# Changing an antibody against a Nocardia NTF2 family protein

A glutamate projects from a helix of the target, a nuclear transport factor 2 family protein from Nocardia, and meets three heavy-chain residues of the starting antibody Fv.

Target: MQQWLEGYESAWRTPGTAAVGELFADAAEYYVSPWAAPITGRAAIAAFWEAGRDGPDEPFTMTAELIAVDGDTAVARVGVEYLRDTPASWRDLWVLRFDHTGRCVRFEEWPFAPDQPDGQDHSAPPSTPK

Starting design: VH: QVQLVQSGAEVKKPGASVKVSCKASGYTVTDYAMHWVRQAPGQGLEWMGRIAREVELTKYAPRLQDRVTMTRDTSTSTVYMELSSLRSEDTAVYYCARRRYKGLEYWGQGTTVTVSS VL: DVVMTQSPLSLPVTLGQPASISCKSSQSLFYSNHPSPLNWFQQRPGQSPRRLIYEVSKRSSGVPDRFSGSGSGTDFTLKISRVEAEDVGVYYCMQENYDLSTFGQGTRLEIK

In silico complex, binder last:
């Protein structure tokens, strides 16, 4: 599981999306927030990664710490900082489920930006009205 | 310095195709997506599509997807947009624009395509 | 498709007065671990478009500080604190996501 996190960072730094097939199961679900509908399957995840990265001159730091493991499920505390003219920072919890080959079948991001005073994720409208 | 230099103006008949080139310099053409945007006379900007860094991830605007093809020649650092089955409403200025910070930071000078019978 | 709706479409402004342009998206532009991909462009008469604002509120290099962007989710605004003669042109919002990109209809700014 720690090697998977290192593989994720390495893949995010590497041009192209070939590593998506090494990290994710074929029908993997990728949640960008607890409110979002999943991005499903390797092709859709690759397209999301392609769109989410600008190019080789986008420097960032990433830290990842496994804080819990139970069977095929892991929770990691992740920090990401983009080193732009105006730095952008994120603090995440990742809830990860793996198959028997060590590929991720479910990737859940619980992201927070430093300017969220209530800790709520404002990334998407609720999928159902309350 | 990033520069995008487009091919010259074209006059086409309805039913023909046009292929506009965008030569990139100042960066490696495979490191960034390239967008195509057109503007009919007196009209607003219309996004046509983008050729992704991985060509398999290329996306086209739904209105144009049956007629538009975008390609890249890395040996000449050139991106192409081809629009087939031309109609008079395809008369426009066609721009290439390179993505940075999820926006279109660098623009070509534009290529006028006139479709007339 | 994400539809971007600008208002007003025509904006006559007195020189030196503020101007405000609204852009509404049909879907939320919030994406986890990514700044919202909302851009503003200016097109002066006879010129190619120029990016003013990226990531909702960040000014591109060389853009005067009288231009500011704000908003979140589906509601975004471009403001000009004091309109100058050189600000005449058409202003477009644009969203860019992992699937499709779309422009608003444009807002023509003119001096009264």
């Amino acid at each position: 599981m720690q090697q998977w996190l290192e593989g994720y960072e390495s893949a995010w730094r590497t041009p192209g999306t070939a590593a998506v097939g090494e990290l994710f199961a074929d029908a993997a679900e990728y949640y960008v927030s607890p409110w979002a509908a999943p991005i499903t399957g390797r092709a859709a995840i690759a397209a999301f990664w392609e769109a989410g990265r600008d190019g080789p001159d986008e420097p960032f730091t990433m830290t990842a710490e496994l804080i819990a493991v139970d069977g095929d499920t892991a929770v990691a505390r992740v920090g990401v900082e983009y080193l732009r003219d105006t730095p952008a920072s994120w603090r995440d919890l990742w809830v990860l489920r793996f198959d028997h080959t060590g590929r991720c079948v479910r990737f859940e991001e619980w992201p927070f930006a430093p300017d969220q005073p209530d800790g709520q994720d404002h990334s998407a409208p609720p999928s159902t009205p309350k | 310095q990033v520069q995008l230099v487009q091919s010259g103006a074209e006059v086409k008949k309805p039913g023909a195709s046009v292929k506009v080139s965008c030569k990139a310099s100042g960066y490696t053409v495979t490191d960034y997506a390239m967008h195509w945007v057109r503007q009919a006379p007196g009209q607003g900007l219309e996004w046509m599509g983008r050729i992704a860094r991985e060509v398999e991830l290329t996306k086209y605007a739904p209105r144009l997807q049956d007629r538009v093809t975008m390609t890249r020649d890395t040996s000449t650092s050139t991106v192409y947009m081809e629009l087939s089955s031309l109609r008079s409403e395809d008369t426009a200025v066609y721009y290439c624009a390179r993505r940075r910070y999820k926006g279109l930071e660098y623009w070509g000078q534009g290529t006028t395509v006139t479709v007339s019978s | 498709d994400v539809v971007m709706t600008q208002s007003p479409l025509s904006l006559p402004v007195t020189l030196g007065q503020p101007a405000s342009i609204s852009c509404k998206s049909s879907q939320s532009l919030f994406y986890s671990n990514h700044p919202s991909p909302l851009n503003w462009f200016q097109q002066r008469p006879g010129q190619s478009p120029r990016r003013l604002i990226y990531e909702v509120s960040k000014r591109s290099s060389g853009v005067p500080d009288r231009f500011s962007g704000s908003g979140s989710g589906t509601d975004f605004t471009l403001k000009i604190s004091r309109v100058e003669a050189e600000d005449v042109g058409v202003y477009y919002c644009m969203q860019e996501n992992y699937d499709l990109s779309t422009f608003g209809q444009g807002t023509r700014l003119e001096i009264k």

All structures and binding outcomes here are computed, not measured. Numbering runs sequentially along each chain, following no antibody scheme, and that glutamate is target Glu50. Each mutant is made from, and compared with, the incumbent: the best design so far.

## Heavy-chain R53F+R100G, light-chain E55L

Heavy-chain Arg53 and Arg100 form salt bridges with target Glu50 and Asp57, respectively, and light-chain Glu55 pairs with target Arg84. Predicted binding is far weaker. The mutant cannot be placed reliably, plausibly because three charge pairs disappear together.

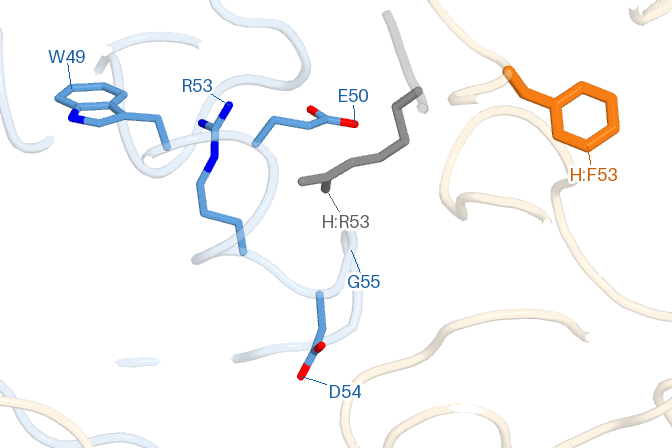
Heavy-chain R53F is overlaid on the incumbent's pose near target Glu50 and Arg53, with the old side chain gray, the new orange and target residues blue. In every panel, a dashed line is a polar contact in that particular model; the text goes by what most predictions agree on, which may be fewer bonds.

## Light-chain E55L

This time only the partner of target Arg84 changes. Predicted affinity is lower, and the pose is uncertain. Leucine cannot balance arginine's charge, so this salt bridge probably contributes.

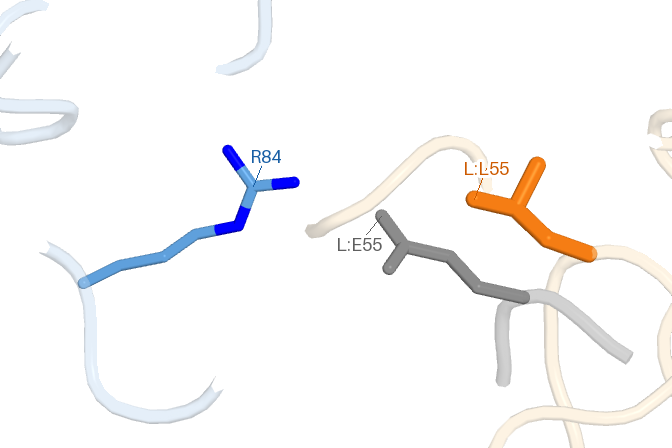
Light-chain E55L appears with target Arg84.

## Heavy-chain D31N+Y101H, light-chain S28R

Heavy-chain Asp31 rests against target Pro56, while heavy-chain Tyr101 touches target Arg84 and hydrogen-bonds through its backbone to target Asp54. Light-chain Ser28 has no steady contact. Predicted affinity is about the same, and the incumbent stays. Both heavy-chain replacements preserve the old contacts, which may explain the tolerance.

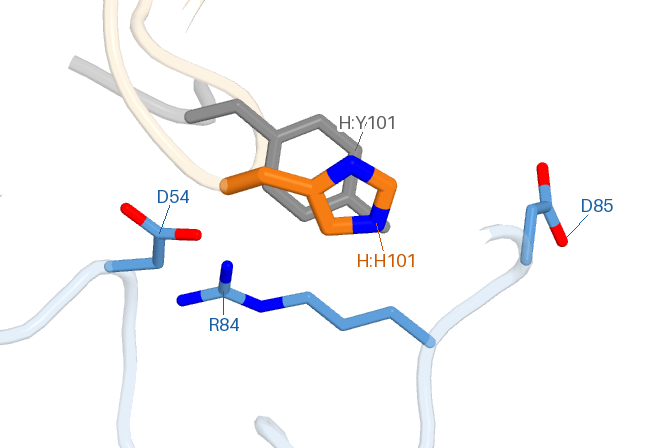
Heavy-chain Y101H appears with target Asp54, Arg84 and Asp85.

## Heavy-chain Y32R+E54Y, light-chain P35Q

Heavy-chain Tyr32 lies along the target's Asp54–Asp57 loop, heavy-chain Glu54 hydrogen-bonds to target Thr17, and light-chain Pro35 grazes target Arg84. The mutant has much weaker predicted binding. No dependable pose emerges; disruption of either heavy-chain contact could be responsible.

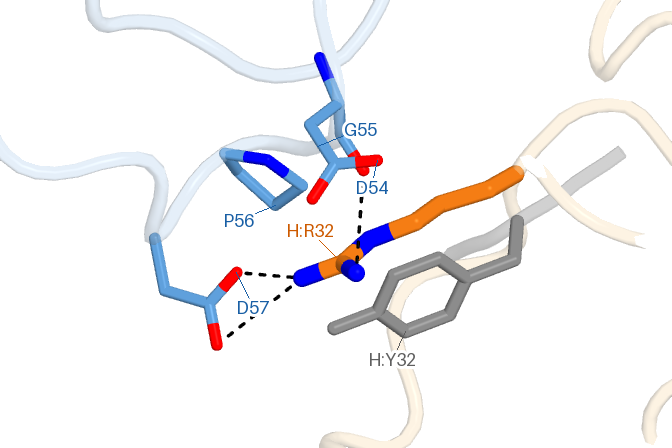
Heavy-chain Y32R is shown with target Asp54 through Asp57.

## Heavy-chain R53N+R99G, light-chain F30T+Y98L

Heavy-chain Arg53 and Arg99 pair with target Glu50 and Asp54, while light-chain Phe30 and Tyr98 meet target Trp90 and Phe48. Predicted affinity is far lower. The placement is unresolved, but losing two charges and two aromatic rings likely costs both attraction and packing.

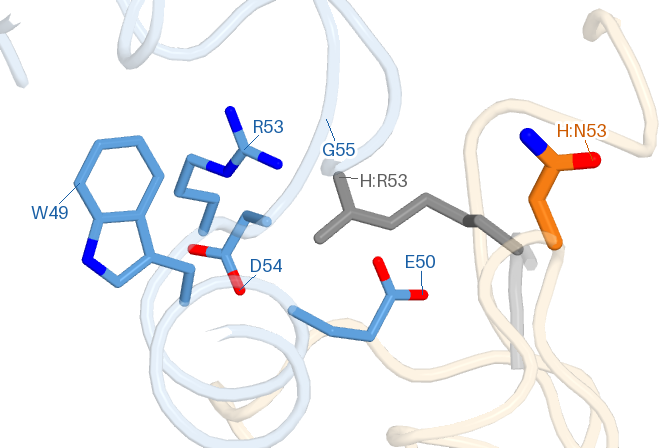
Heavy-chain R53N is overlaid on the incumbent's pose near target Glu50 and Asp54.

## Heavy-chain R53H+K102M, light-chain S32L+N97W

Heavy-chain Arg53 holds target Glu50, and heavy-chain Lys102 touches target Gly52. Light-chain Ser32 hydrogen-bonds to target Val32 and Glu109, and light-chain Asn97 brushes target Ala51. Predicted binding is weaker, with no trustworthy pose. Histidine, shorter and mostly neutral, may replace arginine poorly, although its effect is not isolated.

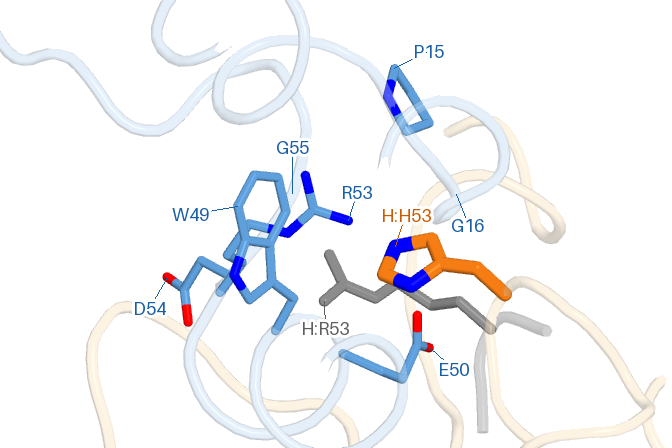
Heavy-chain R53H appears with target Trp49, Glu50 and Arg53.

## Heavy-chain D31P+K102S, light-chain N33T+Y98F

Heavy-chain Asp31 and Lys102 touch target Pro56 and Gly52. Light-chain Asn33 hydrogen-bonds to target Asp92 and Glu109, and light-chain Tyr98 meets target Phe48. Much lower predicted affinity follows. Without a reliable structure, lost hydrogen bonds or a loop distorted by proline remain guesses.

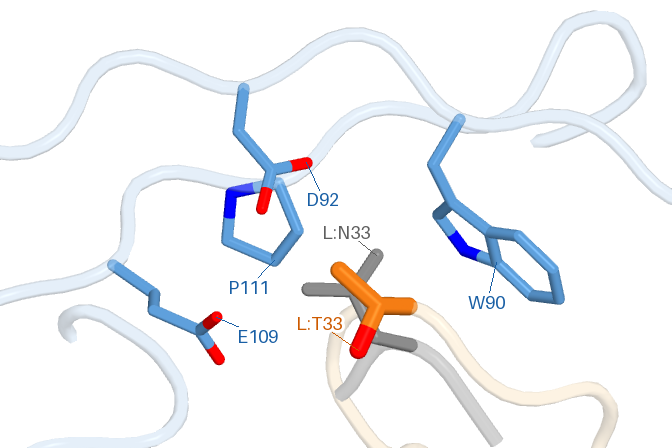
Light-chain N33T is shown with target Trp90, Asp92 and Glu109.

## Light-chain P35F

Light-chain Pro35 makes only glancing contact with target Arg84. Predicted binding is far stronger, and this mutant becomes the incumbent.

The pose shifts, and the new ring settles against target Phe48, Ala51 and Gly52. Light-chain Phe30 now reaches target Trp35, and light-chain Tyr31 reaches target Trp90. An aromatic ring beside two small residues offers nonpolar surface and room for bulk, so better packing probably outweighs the hydrogen bonds lost elsewhere.

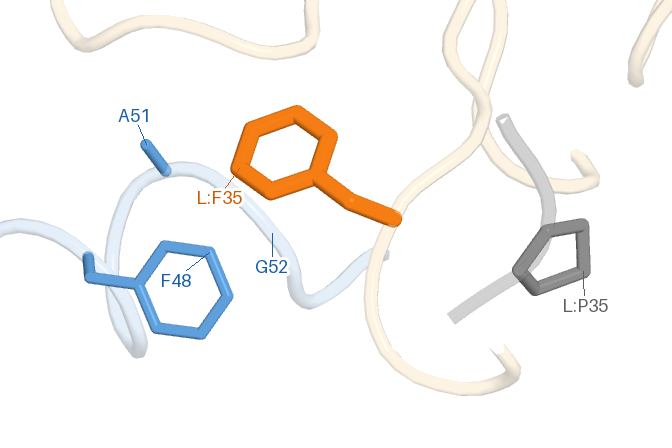
Light-chain P35F appears with target Phe48, Ala51 and Gly52, the old binder overlaid on the new pose.

## Heavy-chain E105A, light-chain N33R+S60A

Light-chain Asn33 now touches target Trp90 and hydrogen-bonds to target Tyr82, Asp92 and Glu109. The other two positions lack steady contacts. Predicted affinity is higher, and all three changes carry forward.

Light-chain Arg33 forms salt bridges with both acids, hydrogen-bonds to target Tyr82 and lies against target Val80 and Trp90. A positive tip on a long stem suits this acidic, partly nonpolar patch. That is the likeliest explanation, though the accompanying changes may contribute.

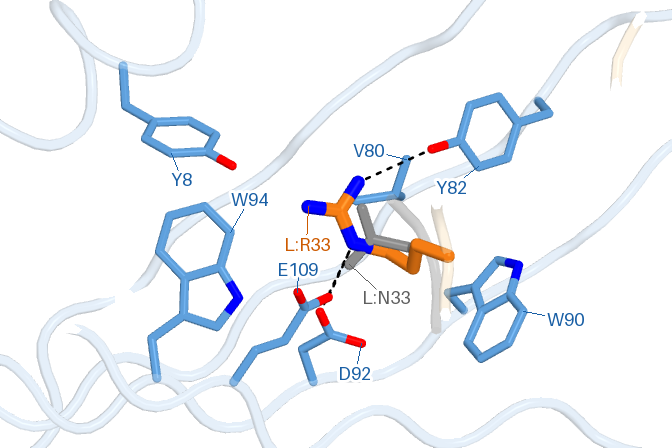
Light-chain N33R appears with target Tyr82, Trp90, Asp92 and Glu109.

## Heavy-chain A52P, light-chain R33P+Y98V

Heavy-chain Ala52 touches target Glu50, light-chain Arg33 bridges the two acids, and light-chain Tyr98 covers target Ile39, Ala47 and Phe48. Predicted binding becomes much weaker. Light-chain Pro33 instead meets target Pro111 and Gln116, while light-chain Val98 misses target Ile39. Heavy-chain Pro52 keeps its contact, but neighbouring Arg53 loses two hydrogen bonds. The missing salt bridges are plausibly one cause among several.

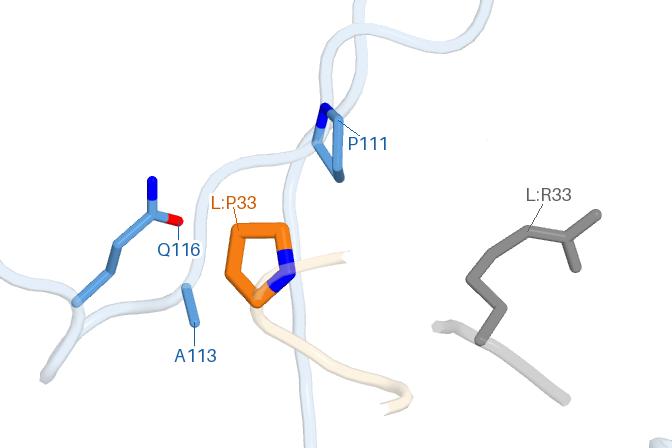
Light-chain R33P appears with target Pro111 and Gln116, the old binder overlaid on the new pose.

## Heavy-chain T28I

Heavy-chain Thr28 has no lasting target contact. Predicted affinity is essentially unchanged, so the change is not kept. Isoleucine finds no partner either, presumably leaving the interface undisturbed.

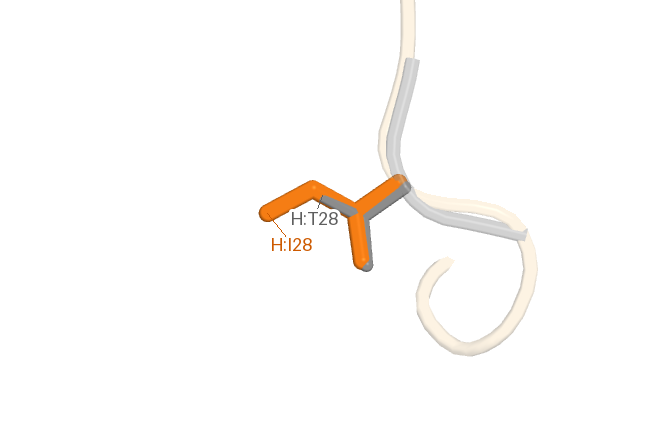
Heavy-chain T28I has no target residue near enough to draw.

## Heavy-chain A105E, light-chain S32I+R33N+A60S

Three changes restore starting residues, including asparagine where light-chain Arg33 engages the two acids. The fourth replaces light-chain Ser32, which skims target Val32 and Trp90. This combination has far lower predicted affinity.

Light-chain Ile32 and Asn33 both lie against target Phe48, and the asparagine, also touching target Trp12, does not recover its earlier hydrogen bonds. The isoleucine may redirect the loop, compounding the loss of charge pairing.

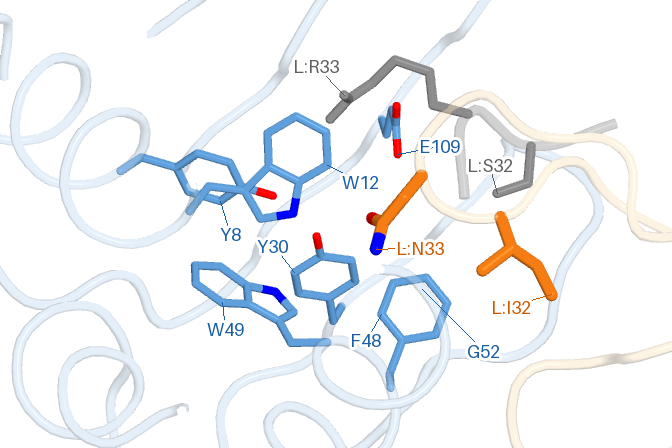
Light-chain S32I+R33N is shown with target Trp12, Phe48 and Glu109.

## Heavy-chain E56D, light-chain Y54T+D99L+L100Q

Light-chain Tyr54, in the framework, just reaches target Thr86; the others have no steady contacts. Predicted binding is stronger, making this the incumbent. None of the four new residues engages the target consistently, so contacts do not explain the gain.

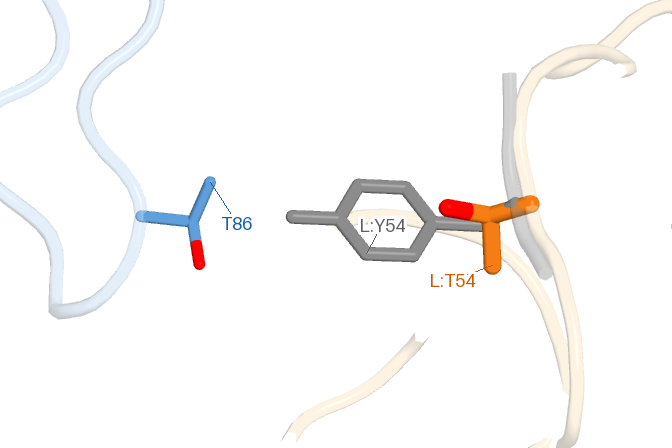
Light-chain Y54T appears with target Thr86.

## Heavy-chain D31E+A52Y, light-chain R33G+K58I

Heavy-chain Asp31 and Ala52 touch target Pro56 and Glu50. Light-chain Arg33 pairs with target Asp92 and Glu109, and light-chain Lys58 grazes target Asp115. Predicted affinity is much lower.

The heavy-chain replacements keep their contacts and light-chain Ile58 meets target Thr86, but the glycine hardly reaches the target. The pose shifts, costing heavy-chain Arg53 several hydrogen bonds. Both the vacated acidic patch and the tyrosine's bulk may contribute.

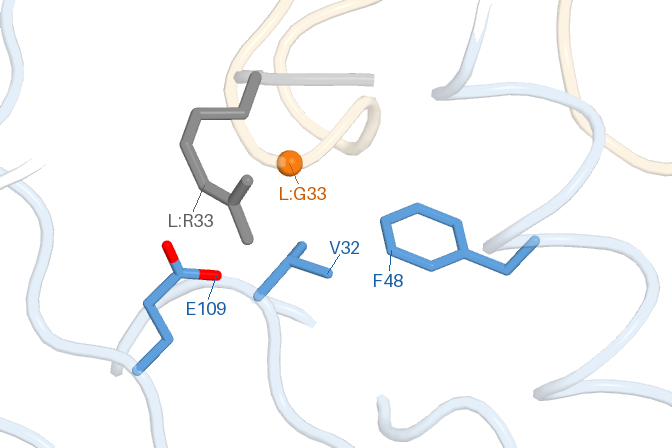
Light-chain R33G appears with target Val32, Phe48 and Glu109, the old binder overlaid on the new pose.

## What this target wants

The best design carries heavy-chain E56D+E105A and light-chain N33R+P35F+Y54T+S60A+D99L+L100Q. Its interface is confidently modelled, and its predicted binding is far stronger than the starting design's.

Final design: VH: QVQLVQSGAEVKKPGASVKVSCKASGYTVTDYAMHWVRQAPGQGLEWMGRIAREVDLTKYAPRLQDRVTMTRDTSTSTVYMELSSLRSEDTAVYYCARRRYKGLAYWGQGTTVTVSS VL: DVVMTQSPLSLPVTLGQPASISCKSSQSLFYSRHFSPLNWFQQRPGQSPRRLITEVSKRASGVPDRFSGSGSGTDFTLKISRVEAEDVGVYYCMQENYLQSTFGQGTRLEIK

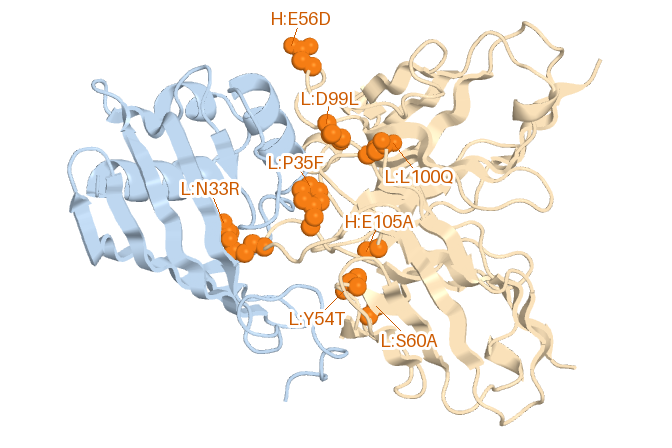
The final complex shows the target pale blue, the binder pale orange and changed side chains as orange spheres.

The predictions favor an aromatic ring at light-chain position 35, against target Phe48, Ala51 and Gly52; this is the only gain traced to a single change. They also favor a long, positive side chain at light-chain position 33, reaching target Asp92 and Glu109, although that evidence comes from combined changes.

Heavy-chain Arg53 and Arg100 supply positive charge to target Glu50, Asp54 and Asp57. Heavy-chain Tyr32 and Glu54 add hydrogen bonds to target loops, and light-chain Tyr98 adds aromatic packing, though none of these five is tested alone.

The predictions discourage leucine in place of light-chain Glu55, at least in the starting pose, and combinations that remove the interface arginines. Overall, they favor positive charges reaching the target's acids, with aromatic rings covering the surface around target Phe48.